# Fitting an antibody to a DUF192 protein

How does an antibody hold a surface that is both greasy and charged? Our site, on a DUF192 domain-containing protein from Hyphomicrobiales, sets aromatic and aliphatic side chains beside glutamates, an arginine and loop backbone. A binder has to cover the first kind without stranding the second.

Here is the target: MIETVSGEARRFAMEYAITVGEREQGLMGRKLLGPDEGMIFDFGATQSAVMWMKNTILSLDMLFVNEKGEVVGVAERTQPYSEDIIPSPGPVRYVIEINGGRAQALGITPGSRVVQGLRPPS

And here is the starting antibody Fv: VH: QVQLVESGGGVVQPGRSLRLSCAASGFTFSDYNMHWVRQAPGKGLEWVAVISYDGKKKYYTDSVKGRFTISRDNSKNTLYLQMNTLRAEDTAVYYCARDFQIVRPPKFHILPVWGKGTTVTVSS VL: DIQMTQSPSSLSASVGDRVTITCRASQSISKMFNWYQQKPGKAPKLLIYAADSLESGVPSRFSGSGSGTDFTLTISSLQPEDFATYYCQQFKSNTVTFGGGTKVEIK

Folding the sequences together gives this model.
Amino acid sequence: MIETVSGEARRFAMEYAITVGEREQGLMGRKLLGPDEGMIFDFGATQSAVMWMKNTILSLDMLFVNEKGEVVGVAERTQPYSEDIIPSPGPVRYVIEINGGRAQALGITPGSRVVQGLRPPS
Amino acid sequence: QVQLVESGGGVVQPGRSLRLSCAASGFTFSDYNMHWVRQAPGKGLEWVAVISYDGKKKYYTDSVKGRFTISRDNSKNTLYLQMNTLRAEDTAVYYCARDFQIVRPPKFHILPVWGKGTTVTVSS
Amino acid sequence: DIQMTQSPSSLSASVGDRVTITCRASQSISKMFNWYQQKPGKAPKLLIYAADSLESGVPSRFSGSGSGTDFTLTISSLQPEDFATYYCQQFKSNTVTFGGGTKVEIK
Repeated sequence: MIETVSGEARRFAMEYAITVGEREQGLMGRKLLGPDEGMIFDFGATQSAVMWMKNTILSLDMLFVNEKGEVVGVAERTQPYSEDIIPSPGPVRYVIEINGGRAQALGITPGSRVVQGLRPPS
Repeated sequence: QVQLVESGGGVVQPGRSLRLSCAASGFTFSDYNMHWVRQAPGKGLEWVAVISYDGKKKYYTDSVKGRFTISRDNSKNTLYLQMNTLRAEDTAVYYCARDFQIVRPPKFHILPVWGKGTTVTVSS
Repeated sequence: DIQMTQSPSSLSASVGDRVTITCRASQSISKMFNWYQQKPGKAPKLLIYAADSLESGVPSRFSGSGSGTDFTLTISSLQPEDFATYYCQQFKSNTVTFGGGTKVEIK
């Protein structure tokens, strides 16, 4: 669950990419992603990150999230199949990927907070 | 604390072999691509090789192809460089370096973590 | 291999000066480009990744710019600790190449 700067609650059903293999696969080849579905990448430690859209059919929004759960940057409507690199805006622990355009539609901006669900249920 | 420590350098004659080791600590070694970079005395940096996190992909600079082999043992958190048929021009400080975090698919060669280096001298 | 040409090979500047170092790639590499700093007797240190992203802990007086073939490292106000050699590096191909280096000397 993500809380916007204005206090609105936004709920998503998330897949988790925690292992190297899961993060390497990501959403590559995925043809469908529901409007309230996404993927959380957990790098296991706070660090600078670089993403890209290679082999990715869907347009995605990328939310860069620090250790505290704060959204510190958003890359909107990334281009399918692009091999251009998308660096994080400084050190982050998580990246959340959702359908392209959903961040704007839901008012998810830097300063938004992930209040629940950064880690999978144990 | 993230640390890379190289060892195995020394003085050898041309045509001989050496094996370098790089001991990794403070991070999950098996999550990262690893590199060797060398620097000849008074010269610039020269990239030597990279190995993928799972050991399945290896790339080399042209001057070492067929002579050097990069490898890793993820159970021992150790990176290796087997250097065969050494030449005078292989004389350098050899650095172990860790790549950026792997995300889809790995092609990033950005080196935020370096060892202190080990010196290889090839002289007759 | 992609050739990286740095200029100048060396320069001298005073504390407080604005310093500019350039690097040219032999073919377009988009922003698949980094800057490193190396002080004598030390390992290189990543300064800037992806052409213009500042690595954590690097002072804000350092900045990078460029895309394609022409890249610039700028030090807005040179400090005594910035005496070092600076290297550019491409990662467009699976085989990495560095530039020849730029030695910065402080007067």

Every structure and binding effect we discuss comes from computation, with no measurement behind it. Numbering runs sequentially along each chain, without an antibody scheme. Antibody residues are marked heavy or light, and all others are the target's. Each step is compared with the incumbent, the best design so far.

## The rim and the CDR-H3 loop

We begin with heavy D31N and light A50L+F91L. Heavy Asp31 touches Val20 and forms a salt bridge with Arg23. Light Ala50 and Phe91 rest on Ile85, the alanine also reaching Pro87. The predicted effect is strongly negative. The complex cannot be modelled with confidence, so there are no new contacts to interpret.

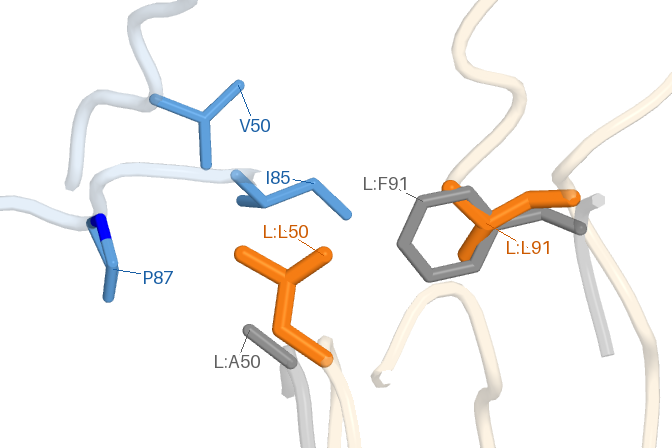
Light A50L+F91L near target Val50, Ile85 and Pro87, with old side chains gray, new ones orange and target residues blue. Here and below, any dashes link polar atoms that lie close in one sampled model; only those that persist from model to model count as bonds in the text.

Next comes heavy F100M+P105S+P106K. The phenylalanine covers Ser48, Ala49 and Val50, the first proline meets Trp52 and Lys54, and the second meets Glu24. The predicted effect is positive, and this becomes the incumbent. Methionine keeps Ser48 and Val50, while serine and lysine contribute little contact. Heavy Val103 and Arg104 gain hydrogen bonds, so removing the prolines may let the loop settle.

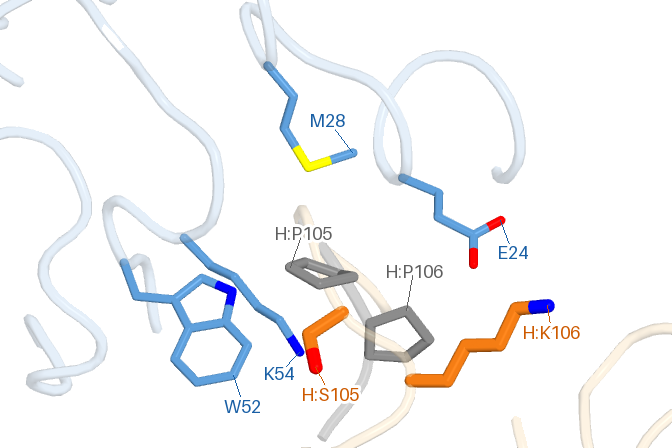
Heavy P105S+P106K near target Glu24, Met28, Trp52 and Lys54.

Now take heavy I102S+V103I with light S53A. Heavy Ile102 touches Val20 and Glu24, heavy Val103 sits against Phe43 and Met51, and light Ser53 meets Pro87. Here the predicted effect is positive, and we carry all three forward. The new isoleucine also reaches Phe41 and Val95, the serine turns to Val50, and the alanine keeps Pro87. Heavy Gln101 and Ile103 now pair with Val50's backbone. Fuller hydrophobic packing and this pairing probably outweigh the loss of heavy Asp31's salt bridge.

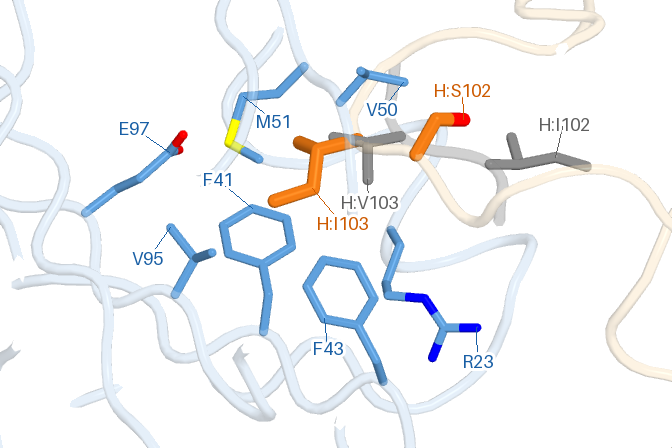
Heavy V103I+I102S near target Phe41, Phe43, Val50, Met51 and Val95.

Heavy Q101M replaces a glutamine that hydrogen-bonds to Arg23, lies against Phe43 and Gln47, and pairs with Val50's backbone. Its predicted effect is negative. Methionine keeps the packing and pairing and adds Ala49, but merely leans on Arg23. A polar side chain may suit this partly polar spot better.

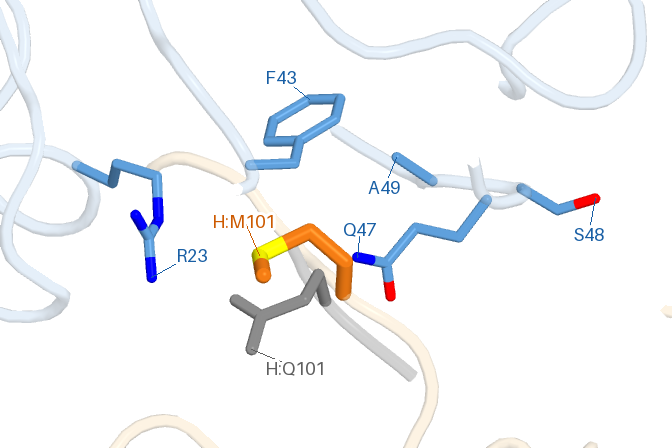
Heavy Q101M near target Arg23, Phe43, Gln47 and Ala49.

## Around Trp52 and Ile85

In heavy S102Q+K107Y+F108Y, the serine starts on Val50, the lysine grazes Trp52, and the phenylalanine spans Val50, Met51, Trp52 and Ile85. We get a large negative predicted effect. Glutamine retains Val50 and heavy Tyr107 brushes Lys54, but heavy Tyr108 has no lasting contact. Giving up that hydrophobic patch is a plausible cause.

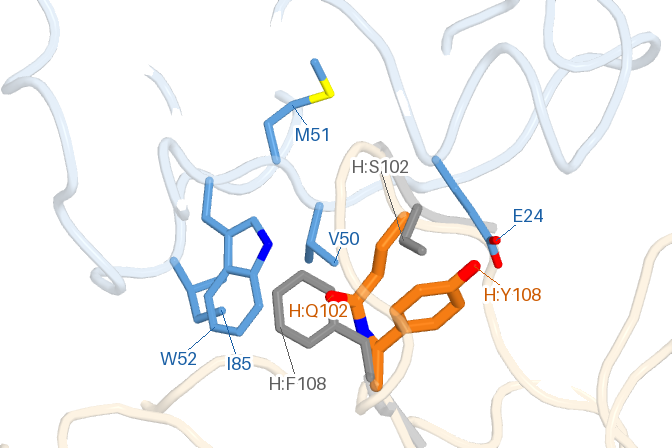
Heavy F108Y+S102Q near target Val50, Met51, Trp52 and Ile85.

Consider heavy R104G+P112E with light K92R. Heavy Arg104 touches Met28, hydrogen-bonds with Arg23 and Trp52, and forms a salt bridge with Glu97. The other two make no persistent contact. The predicted effect is sharply negative. Glycine keeps only its backbone bonds, the glutamate skims Ser48, and light Arg92 pairs with Glu83. That new bridge probably cannot repay the missing heavy Arg104 side chain.

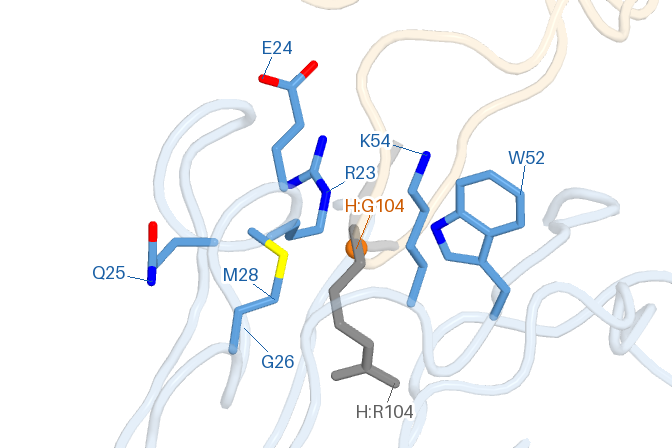
Heavy R104G near target Arg23, Met28 and Trp52.

The following step combines heavy F108Y with light A53I+S56T. The phenylalanine occupies its patch by Trp52, light Ala53 touches Pro87, and light Ser56 touches Pro91. This comes out strongly negative in prediction. Both light replacements keep their prolines, but the tyrosine loses Met51 and Ile85. Its hydroxyl may be unwelcome in such nonpolar surroundings, though neither tyrosine step tests it alone.

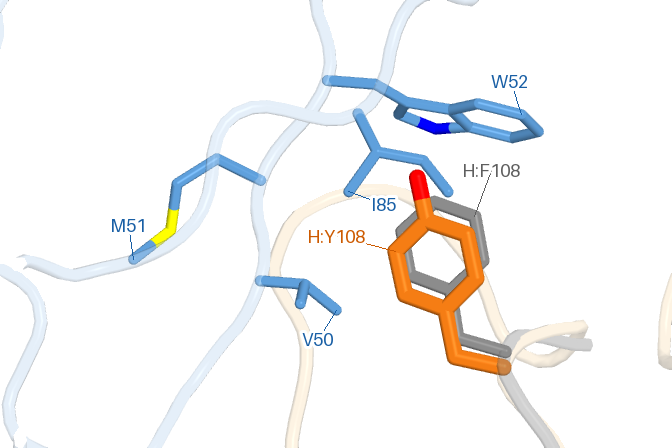
Heavy F108Y near target Val50, Met51, Trp52 and Ile85.

What about heavy R98H+I103L+F108L? The arginine only brushes Gln47, the isoleucine contacts Phe41, Phe43, Met51 and Val95, and the phenylalanine is still on its patch. The predicted effect is large and negative. Histidine makes no lasting contact, heavy Leu103 loses Phe43 and Val95, and heavy Leu108 loses Met51. Both leucines are hydrophobic, which suggests that shape matters too.

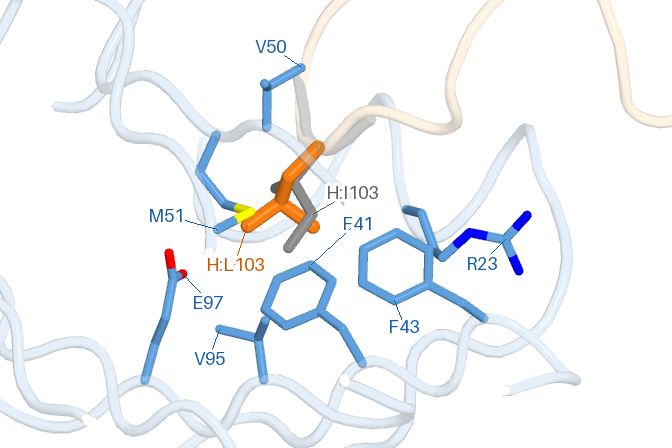
Heavy I103L near target Phe41, Phe43, Met51 and Val95.

## The helix and the Val50 backbone

Heavy Y53H+S102D+K106V alters residues that touch Val20, Val50 and Glu24, respectively. The prediction is a strongly negative effect. Histidine adds a hydrogen bond to Glu24 and valine finds Trp52, but the aspartate brings its own negative charge close to Glu24. Both backbone bonds to Val50 disappear, perhaps because repulsion displaces the loop.

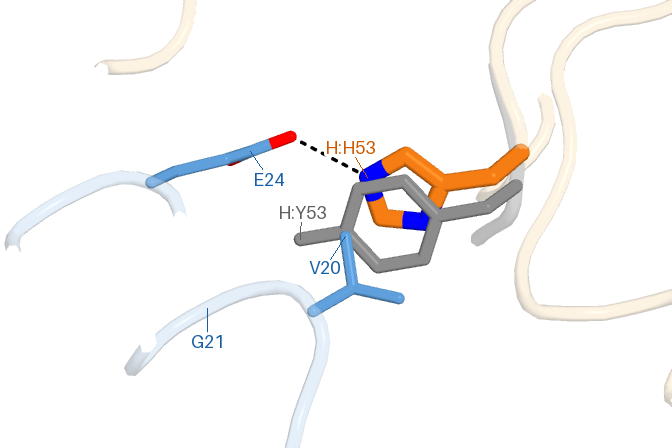
Heavy Y53H near target Val20, Gly21 and Glu24.

With heavy S102T and light A50S+F91Y, we change one residue on Val50 and two on Ile85. Modest as the chemistry looks, the predicted effect is heavily negative. Threonine and serine keep those partners, while the tyrosine only grazes Ile85. Two new hydroxyls beside an isoleucine may be costly, but the contacts explain little.

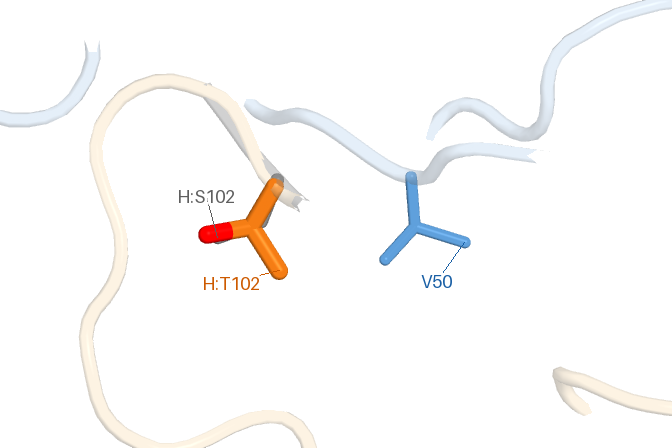
Heavy S102T beside target Val50.

Then comes heavy Y53M+R104K with light S56T. The tyrosine rests on Val20, the arginine links Trp52's backbone and Glu97, and the serine touches Pro91. A large negative effect is predicted. Methionine and threonine keep their contacts. Lysine preserves the salt bridge but drops the hydrogen bond to Trp52's backbone, and neighbouring loop residues lose contacts. Charge alone may be insufficient, since arginine's broader head can serve several partners.

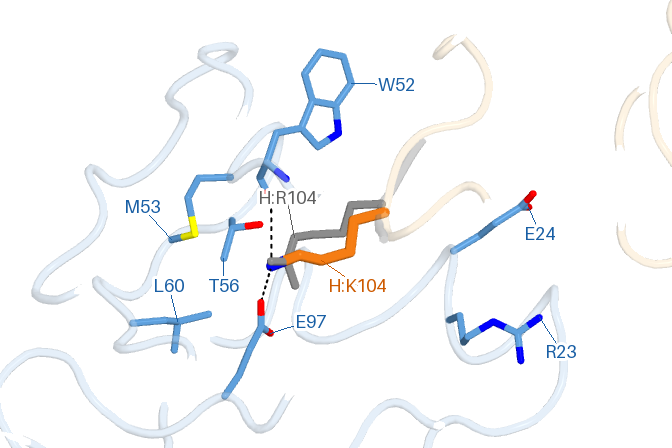
Heavy R104K near target Arg23, Trp52 and Glu97.

## The loop base and its neighbours

Heavy D99Q changes an aspartate with no sustained target contact. The predicted effect is positive, giving us a new incumbent. Glutamine makes no sustained contact either, so the contacts leave the gain unexplained. Removing a charge might help the loop's conformation. Heavy Gln101 also loses its hydrogen bond to Arg23, so that bond seems dispensable.

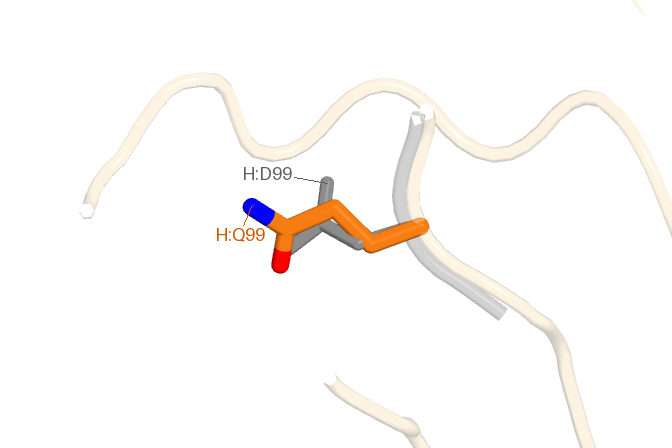
Heavy D99Q, with no target residue close enough to draw.

We turn to heavy D31E+I103V+S105Y. The aspartate touches Val20, the isoleucine reaches as far as Val95, and the serine lies on Trp52. Together they have a strongly negative predicted effect. Glutamate restores the Arg23 salt bridge and tyrosine keeps Trp52, but valine falls short of Val95, and heavy Phe108 loses Met51. Poorer hydrophobic filling is a likely contributor.

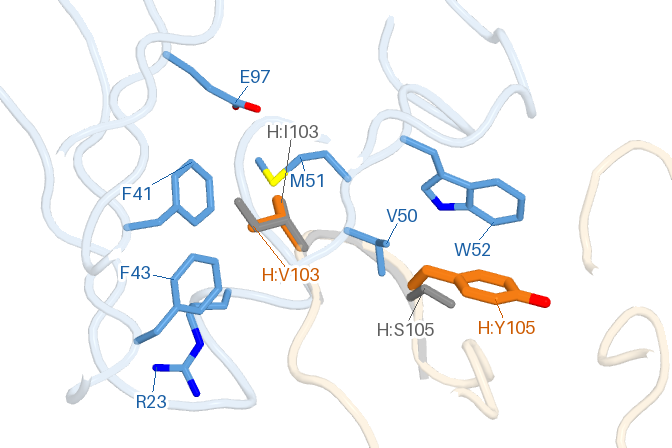
Heavy I103V+S105Y near target Phe41, Phe43, Met51 and Trp52.

Heavy Y53W enlarges the ring resting on Val20. The predicted effect is about neutral, and the incumbent stays. Tryptophan touches the same valine, so its extra surface apparently finds nothing useful.

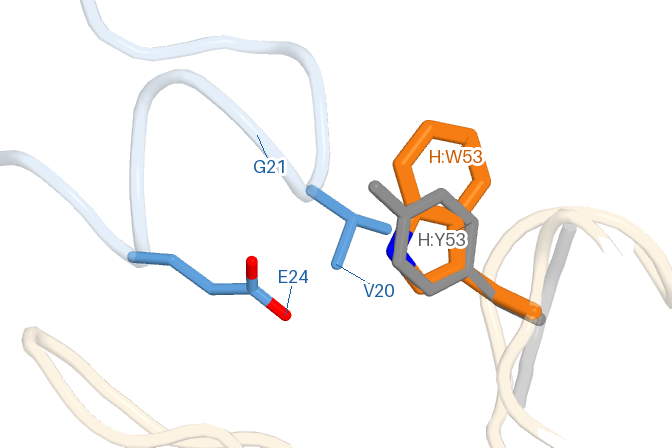
Heavy Y53W near target Val20, Gly21 and Glu24.

Light A50F puts a ring where a methyl group meets Ile85. Its predicted effect is strongly negative. Phenylalanine still touches only Ile85, and heavy Tyr32 loses its packing against Gln47. The bulk may shift how the antibody sits.

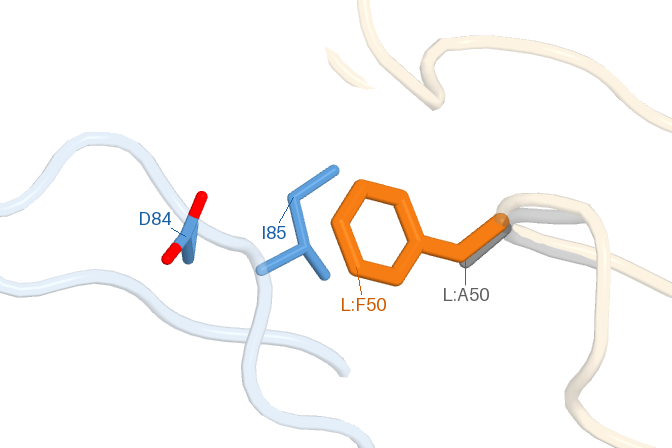
Light A50F near target Asp84 and Ile85.

## The whole interface

Our best design carries heavy D99Q+F100M+I102S+V103I+P105S+P106K and light S53A. It is predicted to be far better than the start, with a confidently modelled interface.

Its sequence is: VH: QVQLVESGGGVVQPGRSLRLSCAASGFTFSDYNMHWVRQAPGKGLEWVAVISYDGKKKYYTDSVKGRFTISRDNSKNTLYLQMNTLRAEDTAVYYCARQMQSIRSKKFHILPVWGKGTTVTVSS VL: DIQMTQSPSSLSASVGDRVTITCRASQSISKMFNWYQQKPGKAPKLLIYAADALESGVPSRFSGSGSGTDFTLTISSLQPEDFATYYCQQFKSNTVTFGGGTKVEIK

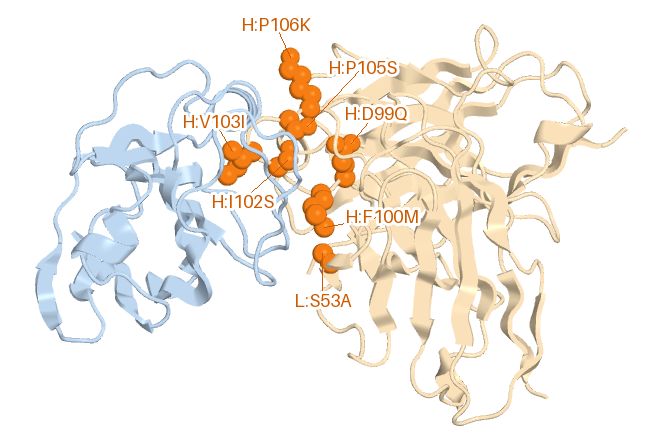
The final complex, with the target pale blue, the antibody pale orange and side chains that differ from the start as orange spheres.

So what does this target want? The predictions favor a CDR-H3 that pairs with Val50's backbone through heavy positions 101 and 103 and places three side chains well. These are isoleucine at heavy 103 reaching Phe41, Phe43, Met51 and Val95, arginine at heavy 104 joining Trp52 and Glu97, and phenylalanine at heavy 108 covering Val50, Met51, Trp52 and Ile85. The evidence for each comes from combined changes.

Around them, the predictions favor glutamine at heavy 99 and 101, a small serine at heavy 102, and a loop without prolines at heavy 105 and 106. Light Ala50 and Phe91 supply nonpolar cover for Ile85, and heavy 53 accepts tyrosine or tryptophan. The things to avoid appear to be bulk at light 50, added hydroxyls around Ile85, negative charge at heavy 102 beside Glu24, and trading the central contacts for salt bridges at the rim.